The target is the FAS1 domain of fasciclin-like arabinogalactan protein 10 from Arabidopsis thaliana.

Target sequence: GVSNITGLLEKAGCKTFANLLVSSGVIKTFESTVEKGLTVFAPSDEAFKARGVPDLTNLTQAEVVSLLEYHALAEYKPKGSLKTNKDAISTLATNGAGKYDLTTSTSGDEVILHTGVGPSRLADTVVDETPVVIFTVDNVL

Starting nanobody, numbered sequentially along the chain: QLQLVESGGGLVQAGGSMRLSCAASRNLVFEYMGWHRQAPGKQRELVAKIEVKDIDYADSVKGRFTISRDNTKNTVYLQMNSLKVEDTAVYYCAARGFLSPRMYWGQGTQVTVSS

A model of the two together, with the target as the first chain:
Amino acid sequence: GVSNITGLLEKAGCKTFANLLVSSGVIKTFESTVEKGLTVFAPSDEAFKARGVPDLTNLTQAEVVSLLEYHALAEYKPKGSLKTNKDAISTLATNGAGKYDLTTSTSGDEVILHTGVGPSRLADTVVDETPVVIFTVDNVL
Amino acid sequence: QLQLVESGGGLVQAGGSMRLSCAASRNLVFEYMGWHRQAPGKQRELVAKIEVKDIDYADSVKGRFTISRDNTKNTVYLQMNSLKVEDTAVYYCAARGFLSPRMYWGQGTQVTVSS
């Protein structure tokens, strides 16, 4: 199985996301979720340079945790499943507060994630090894 | 502004143990949390740090000192065992937030090890 999520993210150009997972402690939540199924939408380092990304230096630990958990599903949902999906998808962030659901749409073979802050395109597949799949995305969710 | 407050210092006999604590005034995500020390007449030196996933120790304290952190309390700790007279110094907590260039420092706490 997948045993080095942060290493895979670093190699895929998602170093900022990986470092934030470790420093916040959220990586432990991802690791504990793997056996039940885990889908990760990892923003690339380029995605963190986009305008509109929150100033993370001003967010509290709790706010960072919520932001990061919005980037993961507690289920294995490969690209094919995302393409056929019709309903709102619960993220790890929905477990305690408010509604942090994702919806999806397609444009040809591409999957677009829709959040409260705008669209994000599913880019590369970093790993797809049941029960884990990791994609890169081009915008922070 | 972020402030760091050290506690736990004082006088201890050689061979003894002491635990230092450092509490941050805000519950932020820290990329760096660490302890430095400065003995009389010497330059400040790193003792132990946690930097993202990396924990590192000065050679002089390896096996005797342990750094740990508790994100839920905004706190970093230094457990000091088998203390020696040469561990006598002012111990400073240091921290840097995620993607921040600024290192914040505490005021220091005196540790004195008597023979």

Every verdict on binding comes from a predicted interface score, and the structures too are computed rather than measured.

The first mutant, Ser100His in CDR3, performs about as well in silico as the starting design. Serine only grazes the target's Thr57, whereas the larger histidine rests against it, and the binder's Lys53 gains contact with target Val22. The extra contact brings no clear benefit, so the starting design remains the incumbent, the best so far.

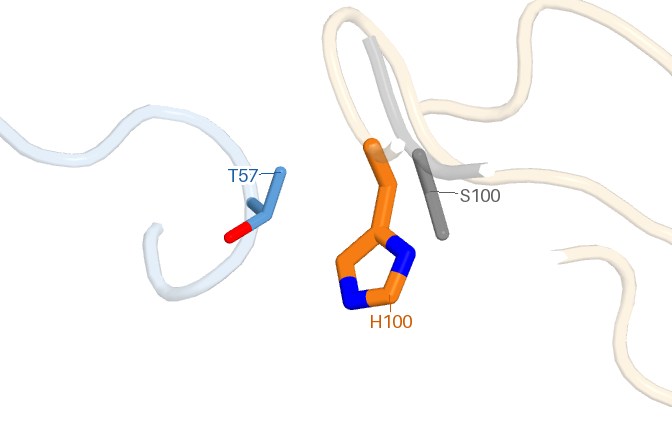
Ser100His beside target Thr57, with the old side chain in gray, the new one in orange and target residues in blue. Here and below, any dashes link polar atoms that lie close in one sampled model; only those that persist from model to model count as bonds in the text.

With Lys53Ile in CDR2, the modelled interface deteriorates sharply. Lysine forms a salt bridge with Glu10 in a target helix, which uncharged isoleucine cannot do. The mutant cannot be placed reliably on the target, suggesting that this charge pair helps anchor the nanobody. Lys53 stays.

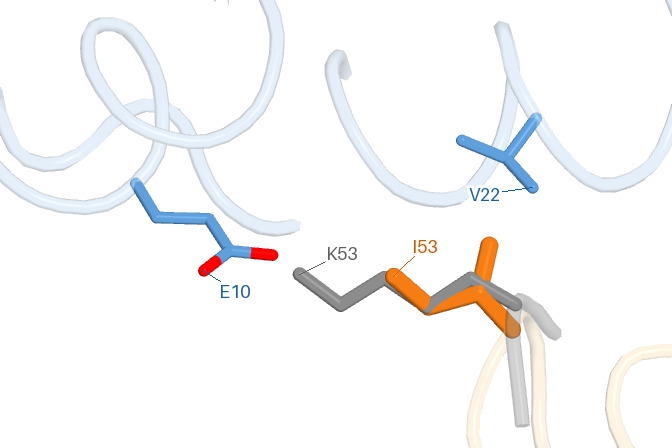
Lys53Ile with target Glu10 and Val22.

Asn27Phe in CDR1 is predicted to impair binding and is dropped. Asparagine lies against the target's Gln61, and their backbones share a hydrogen bond. Phenylalanine has the same backbone groups, but its ring may be too bulky for this arrangement. The mutant yields no trustworthy complex in which to check that idea.

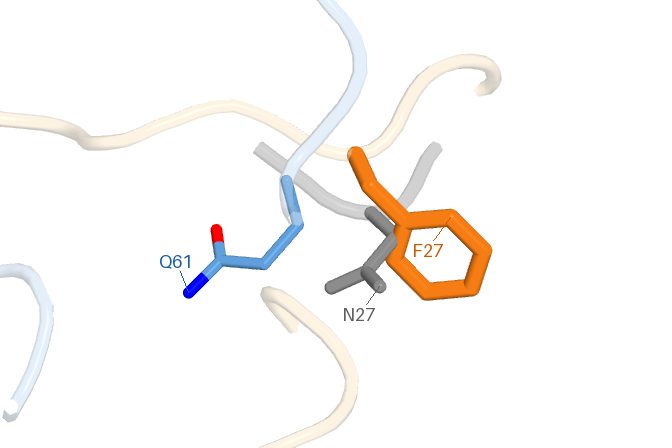
Asn27Phe beside target Gln61.

The double mutant Val29Thr/Val52Met is far inferior by the score. In the incumbent, Val29 in CDR1 nestles among target Ser23, Ser24, Gln61 and Val64, while Val52 in CDR2 meets target Asn19 and Val22. With both replaced, the binding arrangement becomes uncertain. Added polarity at 29, added length at 52, or the combination could be responsible, and both valines are kept.

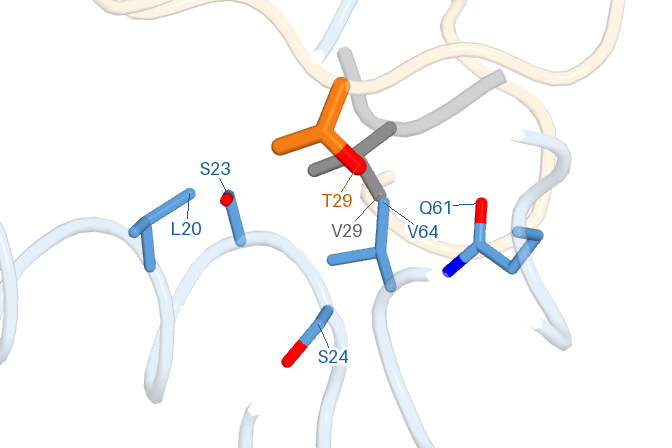
The Val29Thr substitution amid target Leu20, Ser23, Ser24, Gln61 and Val64.

Gly97Leu in CDR3 outperforms the incumbent in silico. Glycine makes no consistent contact, whereas leucine reaches the target's Thr57, plausibly covering the nonpolar part of that residue. Next door, the binder's Phe98 trades contact with target Thr16 for Ser23. This mutant becomes the incumbent.

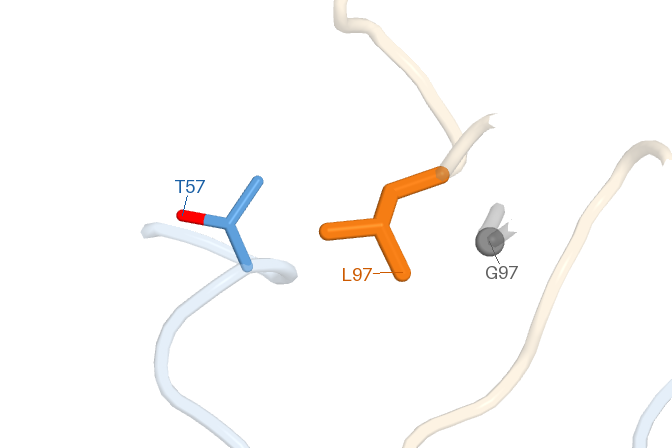
Gly97Leu next to target Thr57.

For Leu28Gly in CDR1, the predicted effect is negative. Leucine only brushes target Thr57, Leu59, Thr60 and Gln61, and glycine still brushes all but Thr57. Elsewhere, the binder's Asn27 changes how it bonds to the target's Gln61 backbone, and its Asn71 gains a hydrogen bond to the target's Ser23 backbone. In CDR3, Phe98 shifts from target Ser23 back to Thr16, and Leu97 loses its hold on target Thr57, which may explain the decline. The mutant is set aside.

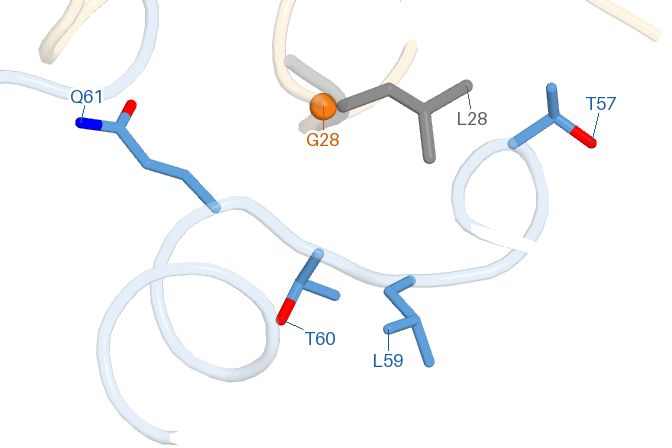
Leu28Gly alongside target Thr57, Leu59, Thr60 and Gln61.

Val29Thr, now without a partner substitution, underperforms in silico. Threonine keeps valine's contacts with target Ser23, Ser24 and Val64 but loses Gln61. The two side chains have similar shapes, so the likely problem is a hydroxyl where the site prefers a methyl. Added packing of binder Asn27 against target Gln61 does not compensate, nor do hydrogen bonds from binder Lys73 to the target backbone at Val22 and Ser23. Valine stays.

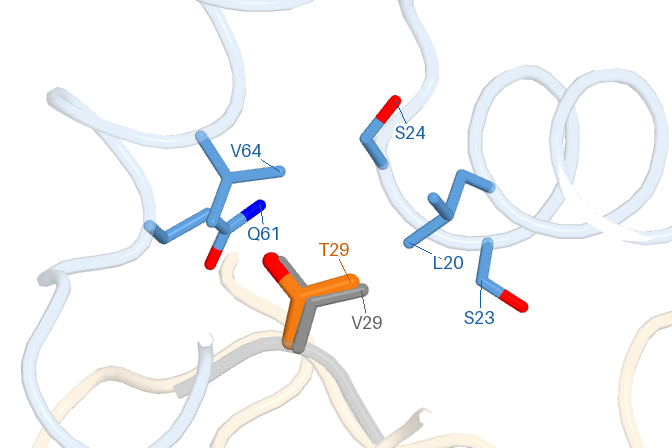
Val29Thr surrounded by target Leu20, Ser23, Ser24, Gln61 and Val64.

Phe98Pro in CDR3 leaves predicted binding essentially unchanged. Phenylalanine spans target Asn19, Leu20 and Ser23, while compact proline retains only Leu20, and a hydrogen bond from binder Arg26 to the target's Thr57 backbone also goes. New packing of binder Leu99 against target Thr16, and of binder Asn27 against target Gln61, may offset these losses. The incumbent stands.

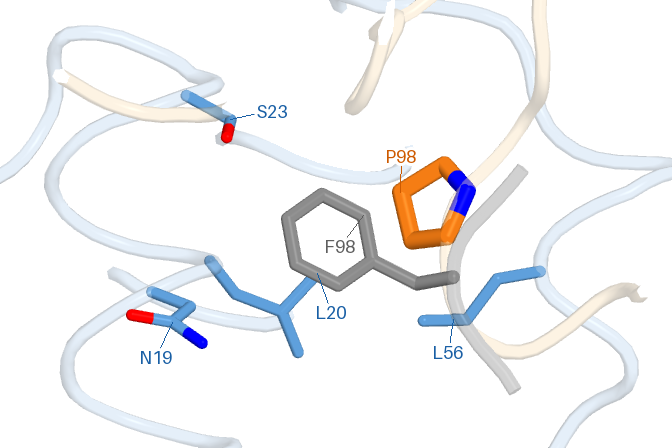
Phe98Pro with target Asn19, Leu20, Ser23 and Leu56.

With Leu28Gly/Ser100Gly, the modelled interface improves, and both substitutions are carried forward. Neither position does more than skim the target, before or after. However, the binder's Phe98 adds target Thr16 and Leu56 to its contacts, and its Asn27 exchanges the backbone-to-backbone bond with target Gln61 for another hydrogen bond to that backbone. Flexible glycines may let CDR1 and CDR3 settle differently. Leu28Gly alone is unfavorable and Ser100Gly has not been tried alone, so the gain could come from the latter or from the pairing.

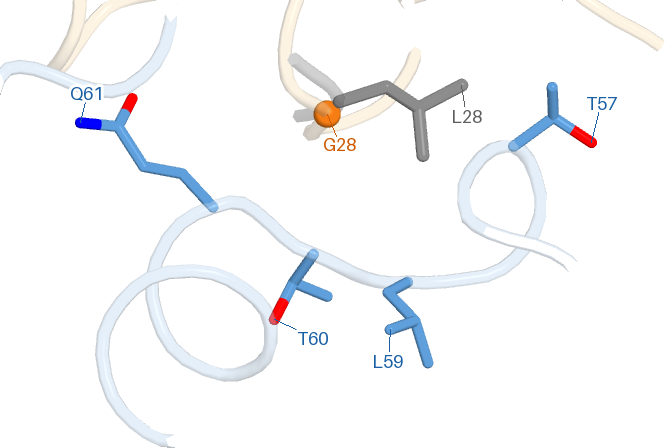
The Leu28Gly substitution near target Thr57, Leu59, Thr60 and Gln61.

The predicted effect of Gly28Asn is roughly neutral. Where glycine hardly meets the target, asparagine hydrogen-bonds to the target backbone at Thr57 and Leu59, and binder Asn27 returns to its backbone-to-backbone bond with target Gln61. Polar groups must give up water to pair with each other, which may cancel the benefit. Gly28 remains.

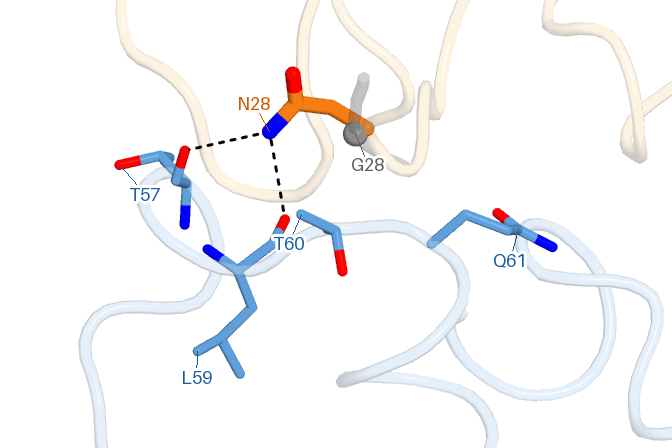
Gly28Asn facing target Thr57, Leu59, Thr60 and Gln61.

Val52Phe is about level with the incumbent by the score and is not adopted. Valine touches both Asn19 and Val22 on the target, whereas phenylalanine lies against Asn19 alone. This CDR2 position appears to have room for an aromatic ring without rewarding it.

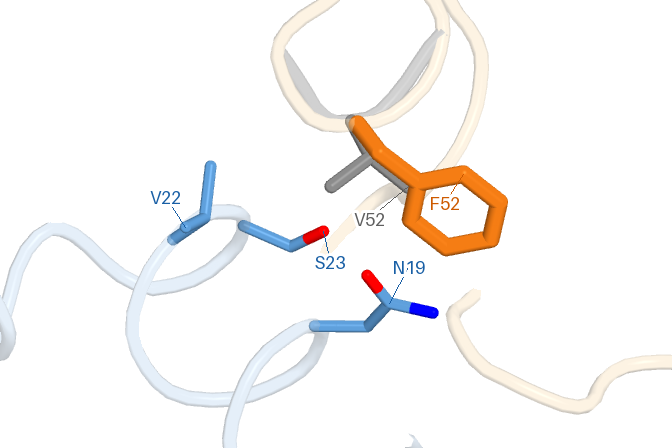
Val52Phe near target Asn19, Val22 and Ser23.

Arg26Thr in CDR1 is predicted to impair binding. In this incumbent, arginine lightly touches target Thr57 and Asn58, while the shorter threonine makes no lasting contact. Binder Asn27 reverts to backbone-to-backbone bonding with target Gln61, which binder Thr72 now also touches. Arginine's reach may matter, given its intermittent hydrogen bond to the target's Thr57 backbone, and it is retained.

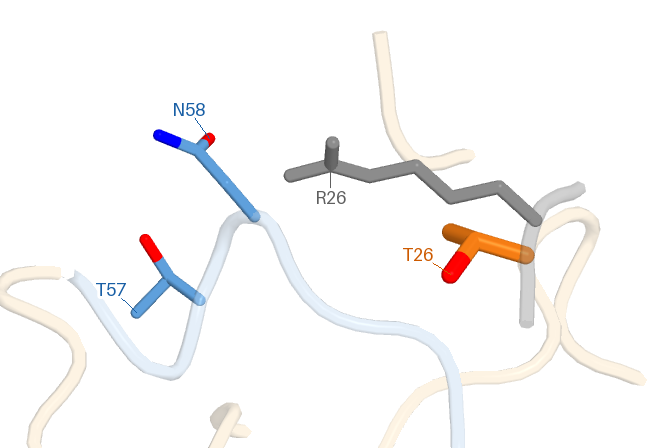
Arg26Thr beside target Thr57 and Asn58.

Met33Val in CDR1 slightly outperforms the incumbent in silico and takes its place. Neither methionine nor the shorter, branched valine touches the target consistently, so the contacts do not explain this small gain.

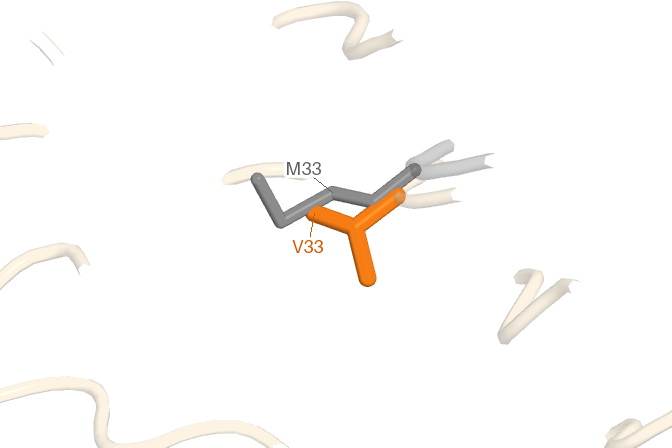
Met33Val, with no target residue close enough to be drawn.

Phe98Trp has a strongly negative predicted effect. The incumbent's phenylalanine sits among target Thr16, Asn19, Leu20, Ser23 and Leu56, all in helices, whereas the mutant finds no dependable placement. Since the smaller proline is tolerated in an earlier incumbent, a reasonable inference is that tryptophan's double ring exceeds the available space. Phe98 is kept.

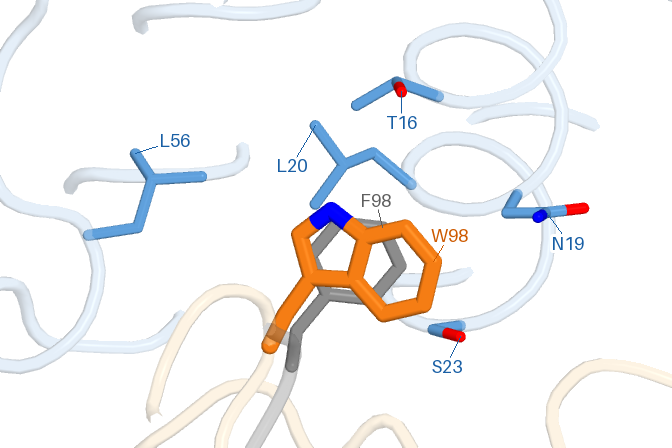
Phe98Trp among target Thr16, Asn19, Leu20, Ser23 and Leu56.

Gly28Leu/Val33Met, which restores two starting residues, is inferior by the score and is discarded. Position 28 still only grazes target Leu59, Thr60 and Gln61, and position 33 stays out of contact. Binder Arg26, however, loses its hydrogen bond to the target's Thr57 backbone. Binder Asn27 leaves target Thr60 to lie against Gln61, resuming the backbone-to-backbone bond. This suggests that CDR1 sits differently, although the two substitutions' contributions cannot be cleanly separated.

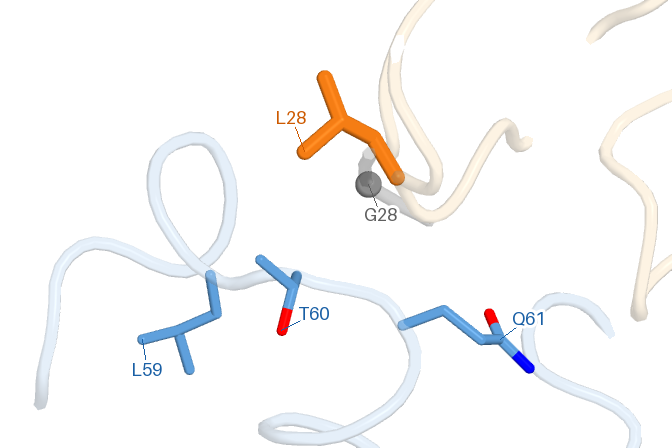
The Gly28Leu substitution next to target Leu59, Thr60 and Gln61.

The best design overall is Leu28Gly/Met33Val/Gly97Leu/Ser100Gly. It far outperforms the starting nanobody in silico, and its interface is predicted with moderate confidence.

Final sequence: QLQLVESGGGLVQAGGSMRLSCAASRNGVFEYVGWHRQAPGKQRELVAKIEVKDIDYADSVKGRFTISRDNTKNTVYLQMNSLKVEDTAVYYCAARLFLGPRMYWGQGTQVTVSS

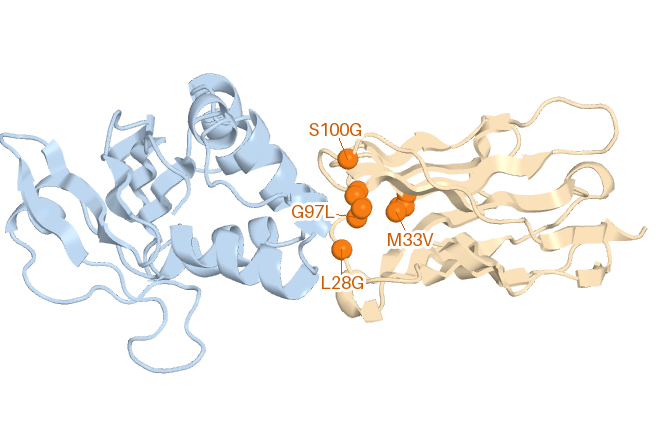
The whole final complex, with the target in pale blue, the binder in pale orange and side chains that differ from the start as orange spheres.

For this target, the predictions favor a binder that uses all three CDRs. In CDR1, they favor a compact, nonpolar valine at 29 against target Ser23, Ser24, Gln61 and Val64, with Arg26 and Asn27 hydrogen-bonding to the target backbone at Thr57 and Gln61. In CDR2, they favor a positively charged lysine at 53 opposite target Glu10, while 52 accepts valine or phenylalanine. In CDR3, they favor leucine at 97 against target Thr57, and phenylalanine at 98 suits the patch around target Leu20 and Leu56, though proline does about as well where tested. At the margins, they favor glycines at 28 and 100 together and, slightly, valine at 33.

The predictions argue against removing the charge at 53, introducing a hydroxyl at 29, shortening 26 to threonine, or enlarging 27 to phenylalanine or 98 to tryptophan. They also give no reason to pursue extra contacts for their own sake, since neither histidine at 100 nor asparagine at 28 improves the modelled interface.